An aspartate on an exposed helix lay at the centre of the binding site on the target, a bacterial DUF4160 domain-containing protein. The binder was a nanobody (VHH). All structures and binding outcomes described here were computed, and none came from an experiment.

Target sequence: MPEICRFLGIVIRMYYRDHEPPHFHAQYGEHEITMEIDSGLVEGKFPRRSLSAVLDWHELRRDELATNWQRARQELPLLPIAPLEN

Starting nanobody sequence: EVQLVESGGGLVKPGGSLRLSCAASGFTDDEYWSAWFRQAPGKEREFVSAILLMGATYYADSVKGRFTISRDNAKNSLYLQMNSLRAEDTAVYYCARIIYGLRARTEENYHYWGQGTLVTVSS

Modelled complex:
């Protein structure tokens, strides 16, 4: 599962073949969540600050995430996405 | 009771500047995405700018480089500095807050709105 971004100890990954709706995975230590790209719906649990960082990052990078989902469906290389900046 | 109250609107010539303020009161949670929207006469309300939980900001393309959103958490206040104003910036400006997790550009997601403040850009 390719890593597409990492920031603040969080690793963001996307599967090449995954179930709808479009989503990505985030991991922070032993914690893991999924987040729907369009709705922002989260499944799983993160510590509060790490979740806030992913929520903000997702909002800033929605278009790039949607593009990577389409690239994954077409089996094209996923593009790295810029991290959440201070 | 929660309230958002905008101020700072007025009449300004093209190329001028204004600073809008939004005072929030009655909110029990500390974490909201905060945003400015605007509505020109006869048009739909449109997104202007947002400031997110970790302080990241973003802007509609039409205002990038001219407008700056900021906040002062100690005063529970949101600001919009508007520079290089144009006639098409004439609108009622609204501040709004959303519980995080929904799309910040989508007005239907916002539950808390101010009354609006009028900005008129005219020769």
């Amino acid at each position: 599962m390719p890593e597409i971004c990492r920031f603040l100890g969080i690793v963001i990954r996307m599967y090449y073949r995954d179930h709808e709706p479009p989503h990505f995975h985030a991991q922070y230590g032993e914690h893991e969540i999924t987040m729907e790209i369009d709705s922002g719906l989260v499944e799983g649990k993160f510590p509060r600050r790490s979740l806030s960082a992913v929520l903000d990052w997702h909002e800033l990078r929605r278009d790039e995430l949607a593009t990577n989902w389409q690239r994954a469906r077409q089996e094209l290389p996923l593009l790295p996405i810029a991290p959440l900046e201070n | 009771e929660v309230q958002l109250v905008e101020s700072g609107g007025g009449l300004v010539k093209p190329g001028g500047s204004l600073r809008l303020s939004c005072a929030a009161s009655g909110f029990t949670d500390d974490e909201y995405w905060s945003a400015w929207f605007r509505q020109a006469p006869g048009k739909e309300r449109e997104f202007v700018s947002a400031i997110l939980l970790m302080g990241a900001t973003y802007y509609a393309d039409s205002v990038k480089g001219r407008f700056t959103i900021s906040r002062d958490n100690a005063k529970n206040s949101l600001y919009l500095q508007m520079n290089s104003l144009r006639a098409e910036d004439t609108a009622v400006y609204y501040c709004a807050r959303i519980i995080y997790g929904l799309r910040a550009r989508t007005e239907e997601n916002y539950h808390y709105w101010g009354q609006g403040t009028l900005v008129t850009v005219s020769s």

Residues were numbered sequentially along each chain, without an antibody numbering scheme. The central aspartate, target D56, formed hydrogen bonds with binder W33 in CDR1 and with the backbone of L53 and M54 in CDR2. CDR3 lay against target L55, E59 and R62. Each design carried one substitution and was compared with the parent, meaning the best design up to that point.

## Design 1: E31F

With E31F in CDR1, the nanobody was predicted to bind better. The glutamate had formed a salt bridge with target R48, whereas the phenylalanine rested against R48, L51 and L55. Covering this largely nonpolar patch probably outweighed the lost charge pair, and a hydrogen bond also appeared between the binder's L102 backbone and target R62. This design became the parent.

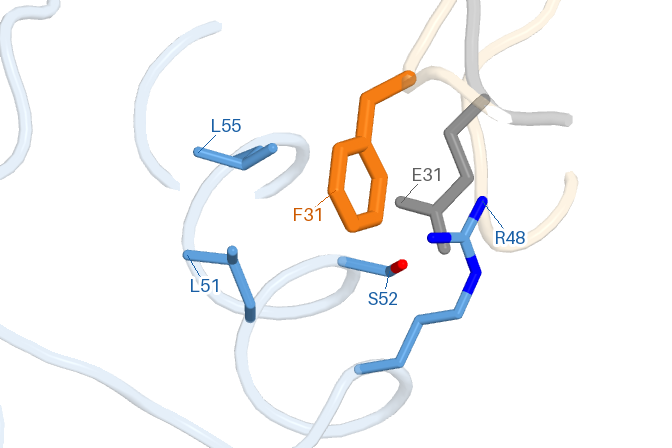
E31F near target R48, L51, S52 and L55 (blue), with the old side chain in gray, the new one in orange and the old binder laid onto the new pose. Each close-up shows one of several predicted models, with close polar atoms joined by dashes; the text follows the consensus of the predictions, so the two can differ.

## Design 2: F31H

F31H, at the same position, was predicted to weaken binding. Histidine hydrogen-bonded to target R48, and binder D30 gained a salt bridge with that arginine, but the contacts with target L51 and L55 were lost. Like glutamate, the more polar ring appeared to be a poor match for the leucines. F31 was retained.

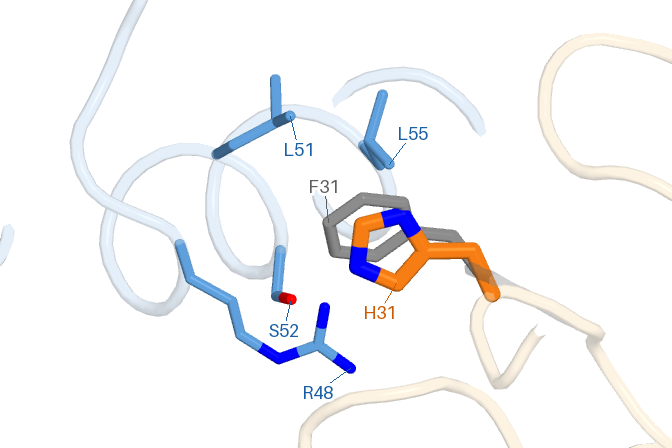
F31H with target R48, L51, S52 and L55.

## Design 3: Y58L

The CDR2 substitution Y58L gave tighter predicted binding and was carried forward. Tyrosine had hydrogen-bonded to target E59 and leaned on L60, while leucine only grazed the two. The contacts did not explain the gain, although they suggested that this hydrogen bond was dispensable.

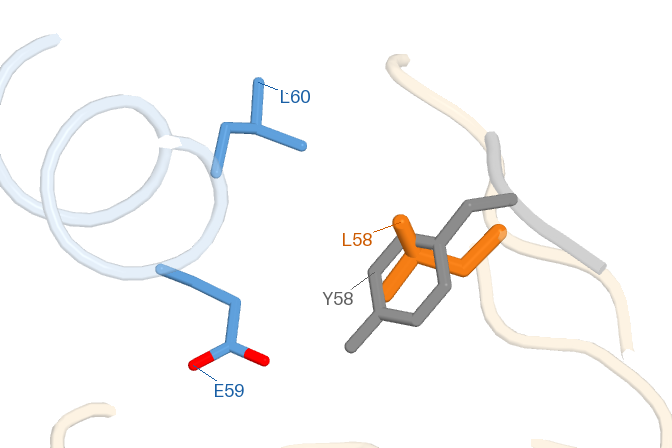
Y58L beside target E59 and L60.

## Design 4: Y100W

Y100W in CDR3 made the nanobody less likely to bind, by the model, and was dropped. Tyrosine had lain against a hydrophobic group of target residues, M35, V42 and L55. Tryptophan kept only a marginal contact with L55, possibly because its larger ring could not settle in the same place.

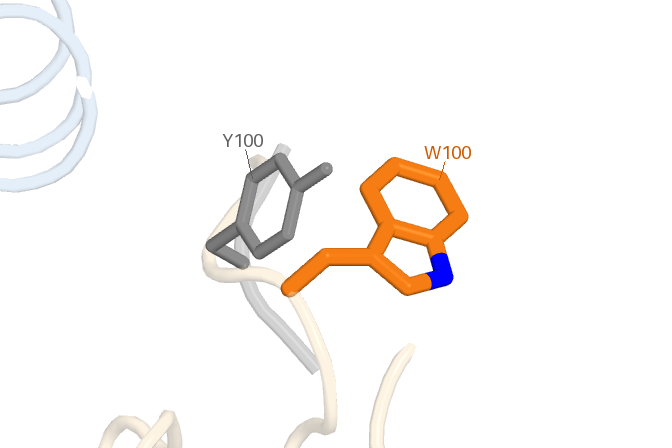
Y100W, with the old binder laid onto the new pose and no target residue close enough to be drawn.

## Design 5: G101S

The design carrying G101S in CDR3 was predicted to bind worse. The glycine backbone had hydrogen-bonded to target R62, whereas serine made no lasting contact with the target. Glycine allows backbone angles that other residues resist, and the loop may have needed that freedom to reach the arginine. The parent was unchanged.

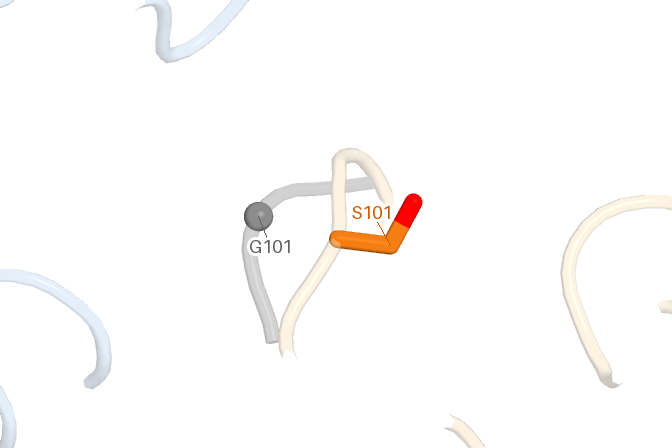
G101S, with the old binder superimposed on the new pose and no target residue near enough to show.

## Design 6: M54E

M54E in CDR2 was predicted to bind far more weakly and was discarded. Methionine had spread across target R49, S52, A53, D56 and L84. Glutamate preserved the backbone hydrogen bond to D56 but touched only A53 and D56. The likely costs were the smaller contact surface and a negative charge beside the aspartate. New contacts from binder F31 to target S52 and from binder A56 to target L60 did not compensate.

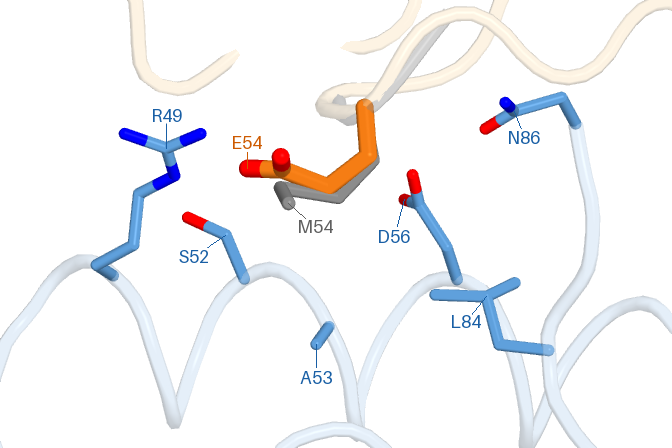
M54E among target R49, S52, A53, D56, L84 and N86.

## Design 7: R103E

Reversing a CDR3 charge with R103E lowered the predicted affinity, so arginine stayed. It had rested against target R62, despite their like charges, and formed a salt bridge with target D63. Glutamate lost both contacts and made only a backbone hydrogen bond to target E59. The acidic residues around R62 may have mattered more than R62's own charge.

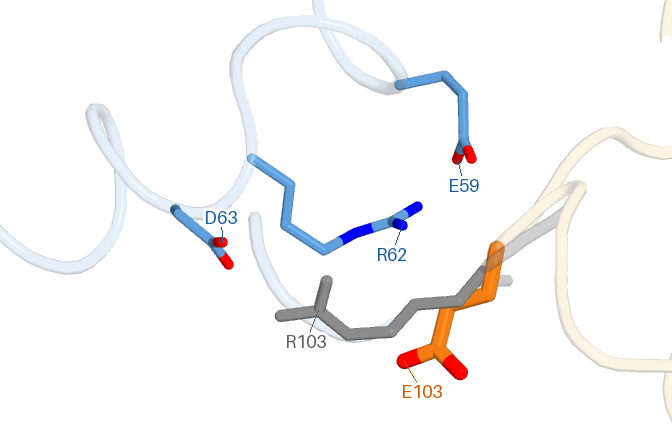
R103E near target E59, R62 and D63.

## Design 8: R103N

The neutral replacement R103N was also predicted to bind worse than the parent and was not kept. Asparagine only brushed target E59 and R62, and the salt bridge to D63 was gone. Both replacements removed the like-charge pairing without a net benefit, which suggested that arginine's reach and positive charge were useful here.

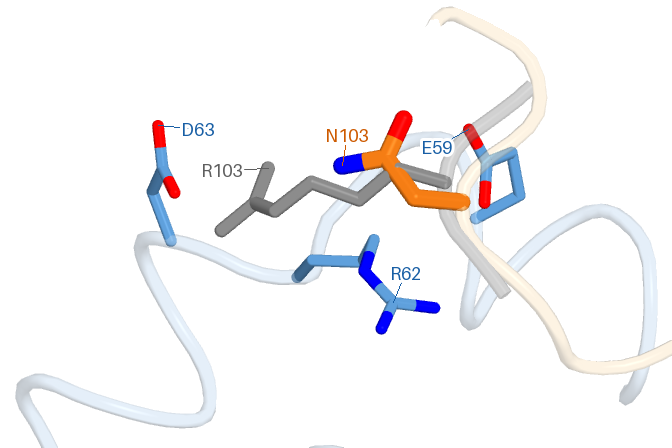
R103N with target E59, R62 and D63.

## Design 9: L53P

By the model, L53P in CDR2 left the nanobody far less likely to bind. Leucine had touched target S52 and L55 while its backbone hydrogen-bonded to D56. The proline variant could not be placed reliably on the target, so its contacts were unknown. Proline lacks an amide hydrogen and restricts the backbone, either of which could have disrupted the bond to D56. L53 was retained.

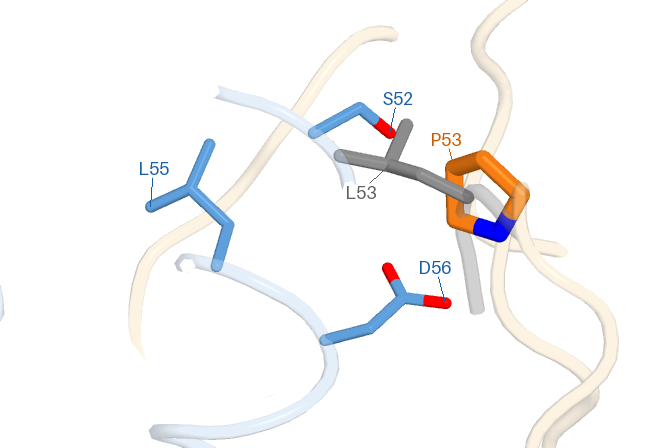
L53P with target S52, L55 and D56.

## Design 10: D29Y

D29Y in CDR1 left predicted binding about the same and was not adopted. Aspartate had formed a salt bridge with target R48 in the parent's model, and tyrosine found no stable partner. That bridge apparently contributed little, as is common for charge pairs exposed to water.

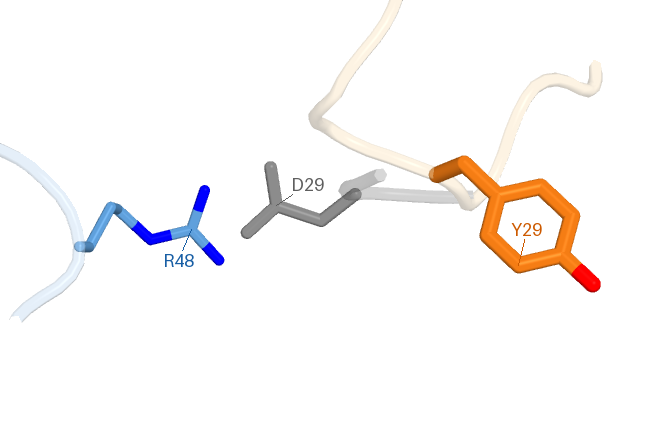
D29Y and target R48.

## Design 11: L102W

Binding was predicted to be weaker with L102W in CDR3, and the parent stood. Both leucine and tryptophan touched target S39, but the backbone hydrogen bond to target R62 disappeared with the substitution. The bulky indole may have shifted the loop without finding any new surface to cover.

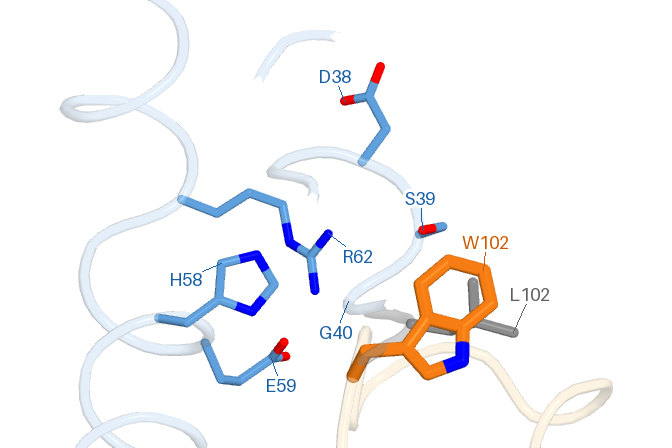
L102W amid target D38, S39, G40, H58, E59 and R62.

## Design 12: Y100P

Y100P in CDR3 was predicted to bind more tightly and became the parent. Proline kept tyrosine's contact with target L55 but gave up M35 and V42. Meanwhile, binder W33 gained a contact with L55 and binder L53 lost one. These exchanges did not readily account for the improvement. One possibility was that proline held CDR3 in a shape suited to the site.

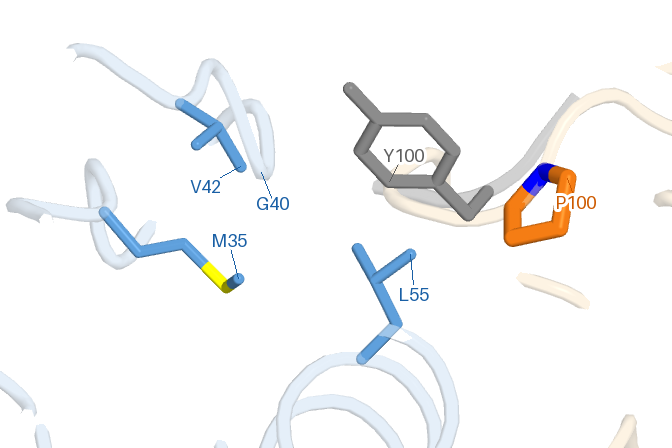
Y100P with target M35, G40, V42 and L55.

## Design 13: A104T

The CDR3 substitution A104T made little difference to predicted binding, and alanine was kept. Threonine preserved alanine's packing and backbone hydrogen bond with target E59 and added a side-chain hydrogen bond to it. The new bond may only have repaid the cost of stripping water from the two polar groups.

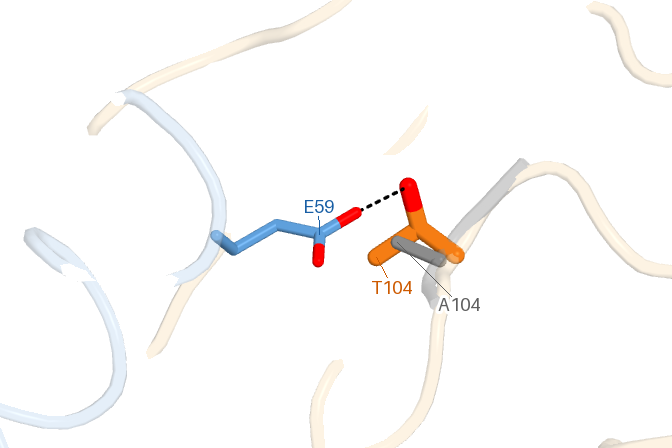
A104T next to target E59.

## Design 14: P100L

With P100L, the nanobody was predicted to bind far worse, so proline remained in CDR3. Both residues lay against target L55, and the contacts therefore offered no explanation. Since proline also outranked tyrosine, which had outranked tryptophan, loop geometry seemed more important here than hydrophobic bulk.

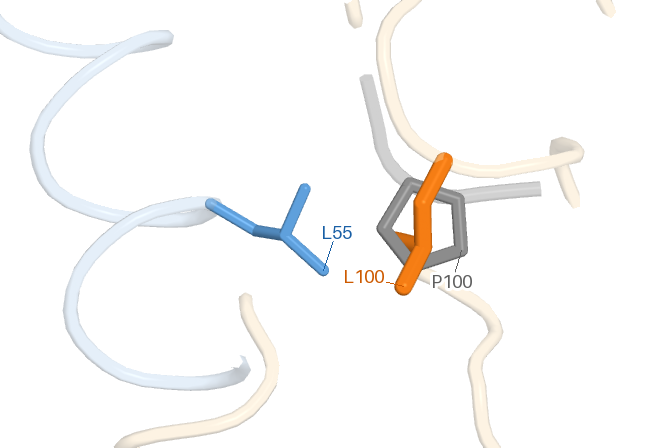
P100L beside target L55.

## Design 15: L53I

L53I in CDR2 was predicted to bind about as well as the parent and was not carried forward. Isoleucine reproduced leucine's contact with target S52 and its backbone hydrogen bond to D56, as might be expected of a similar aliphatic residue. Elsewhere, binder L102 gained a contact with target S39, and binder R103 lost the salt bridge it made with target D38 in this parent.

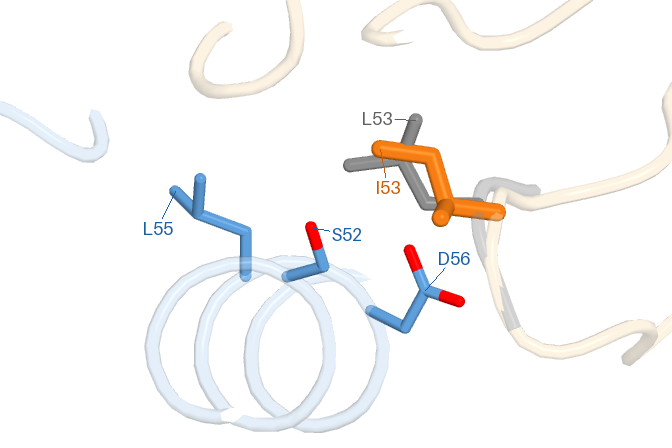
L53I near target S52, L55 and D56.

## Design 16: L53H

L53H reduced the modelled likelihood of binding and was set aside. Histidine kept the contact with target S52 and the backbone bond to D56, and it added a hydrogen bond to S52, which binder F31 now also touched. The decline was not evident from these contacts. Partly burying a polar ring may have cost more than burying leucine or isoleucine.

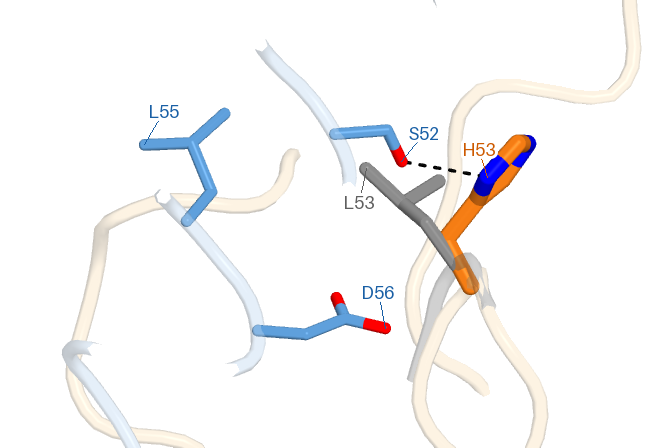
L53H alongside target S52, L55 and D56.

## Design 17: L102E

Predicted binding was essentially unchanged by L102E in CDR3, and leucine stayed. Glutamate retained the backbone hydrogen bond to target R62 and added a main-chain hydrogen bond with the backbone of target S39. Together with L102W, this suggested that quite different side chains were acceptable provided the bond to R62 survived.

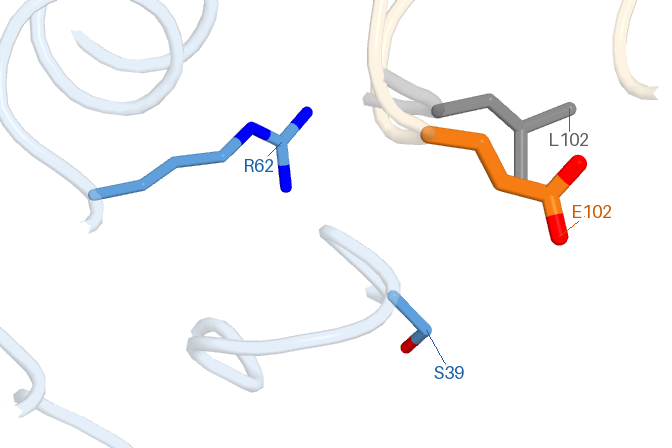
L102E with target S39 and R62.

## Design 18: A104G

A104G in CDR3 was predicted to bind neither better nor worse and was not adopted. Glycine lost the side-chain contact with target E59 but kept the backbone hydrogen bond. Alanine, threonine and glycine all made that bond and fared alike, so the position appeared to act mainly through its backbone.

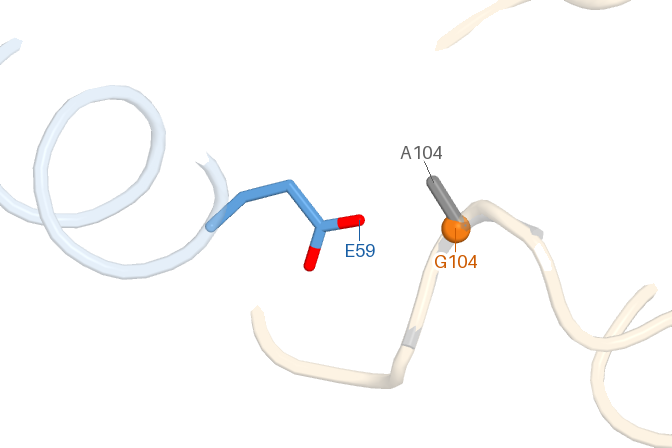
A104G beside target E59.

## The final design and the target's preferences

The best design overall was design 12, which carried E31F+Y58L+Y100P and was predicted to bind far better than the starting nanobody, with a confidently modelled interface.

Final nanobody sequence: EVQLVESGGGLVKPGGSLRLSCAASGFTDDFYWSAWFRQAPGKEREFVSAILLMGATLYADSVKGRFTISRDNAKNSLYLQMNSLRAEDTAVYYCARIIPGLRARTEENYHYWGQGTLVTVSS

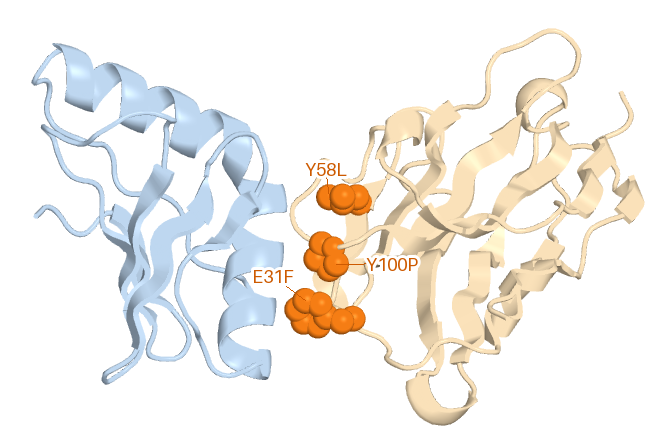
The whole final complex, with the target in pale blue, the binder in pale orange and the side chains that differ from the start as orange spheres.

The predictions favored a binder that laid nonpolar side chains along the target's helical surface from R48 to R62 and met D56, E59 and R62 with backbone hydrogen bonds. In CDR1, this meant a nonpolar ring at position 31, covering target R48, L51 and L55. In CDR2, it meant leucine or isoleucine at 53, methionine at 54 reaching to target R49 and L84, and leucine over tyrosine at 58. Binder W33 and L52 also sat centrally in the interface but were never varied.

In CDR3, the predictions favored proline at 100, glycine at 101 and arginine at 103, within reach of a target aspartate. Position 29 tolerated tyrosine, and positions 102 and 104 tolerated the substitutions that preserved their backbone hydrogen bonds.

The largest predicted losses came from proline at 53, glutamate at 54 and leucine in place of proline at 100. The model also disfavored histidine at 31 or 53, tryptophan at 100 or 102, serine at 101, and glutamate or asparagine at 103. An added side-chain hydrogen bond was not enough to improve predicted binding at position 31, 53 or 104.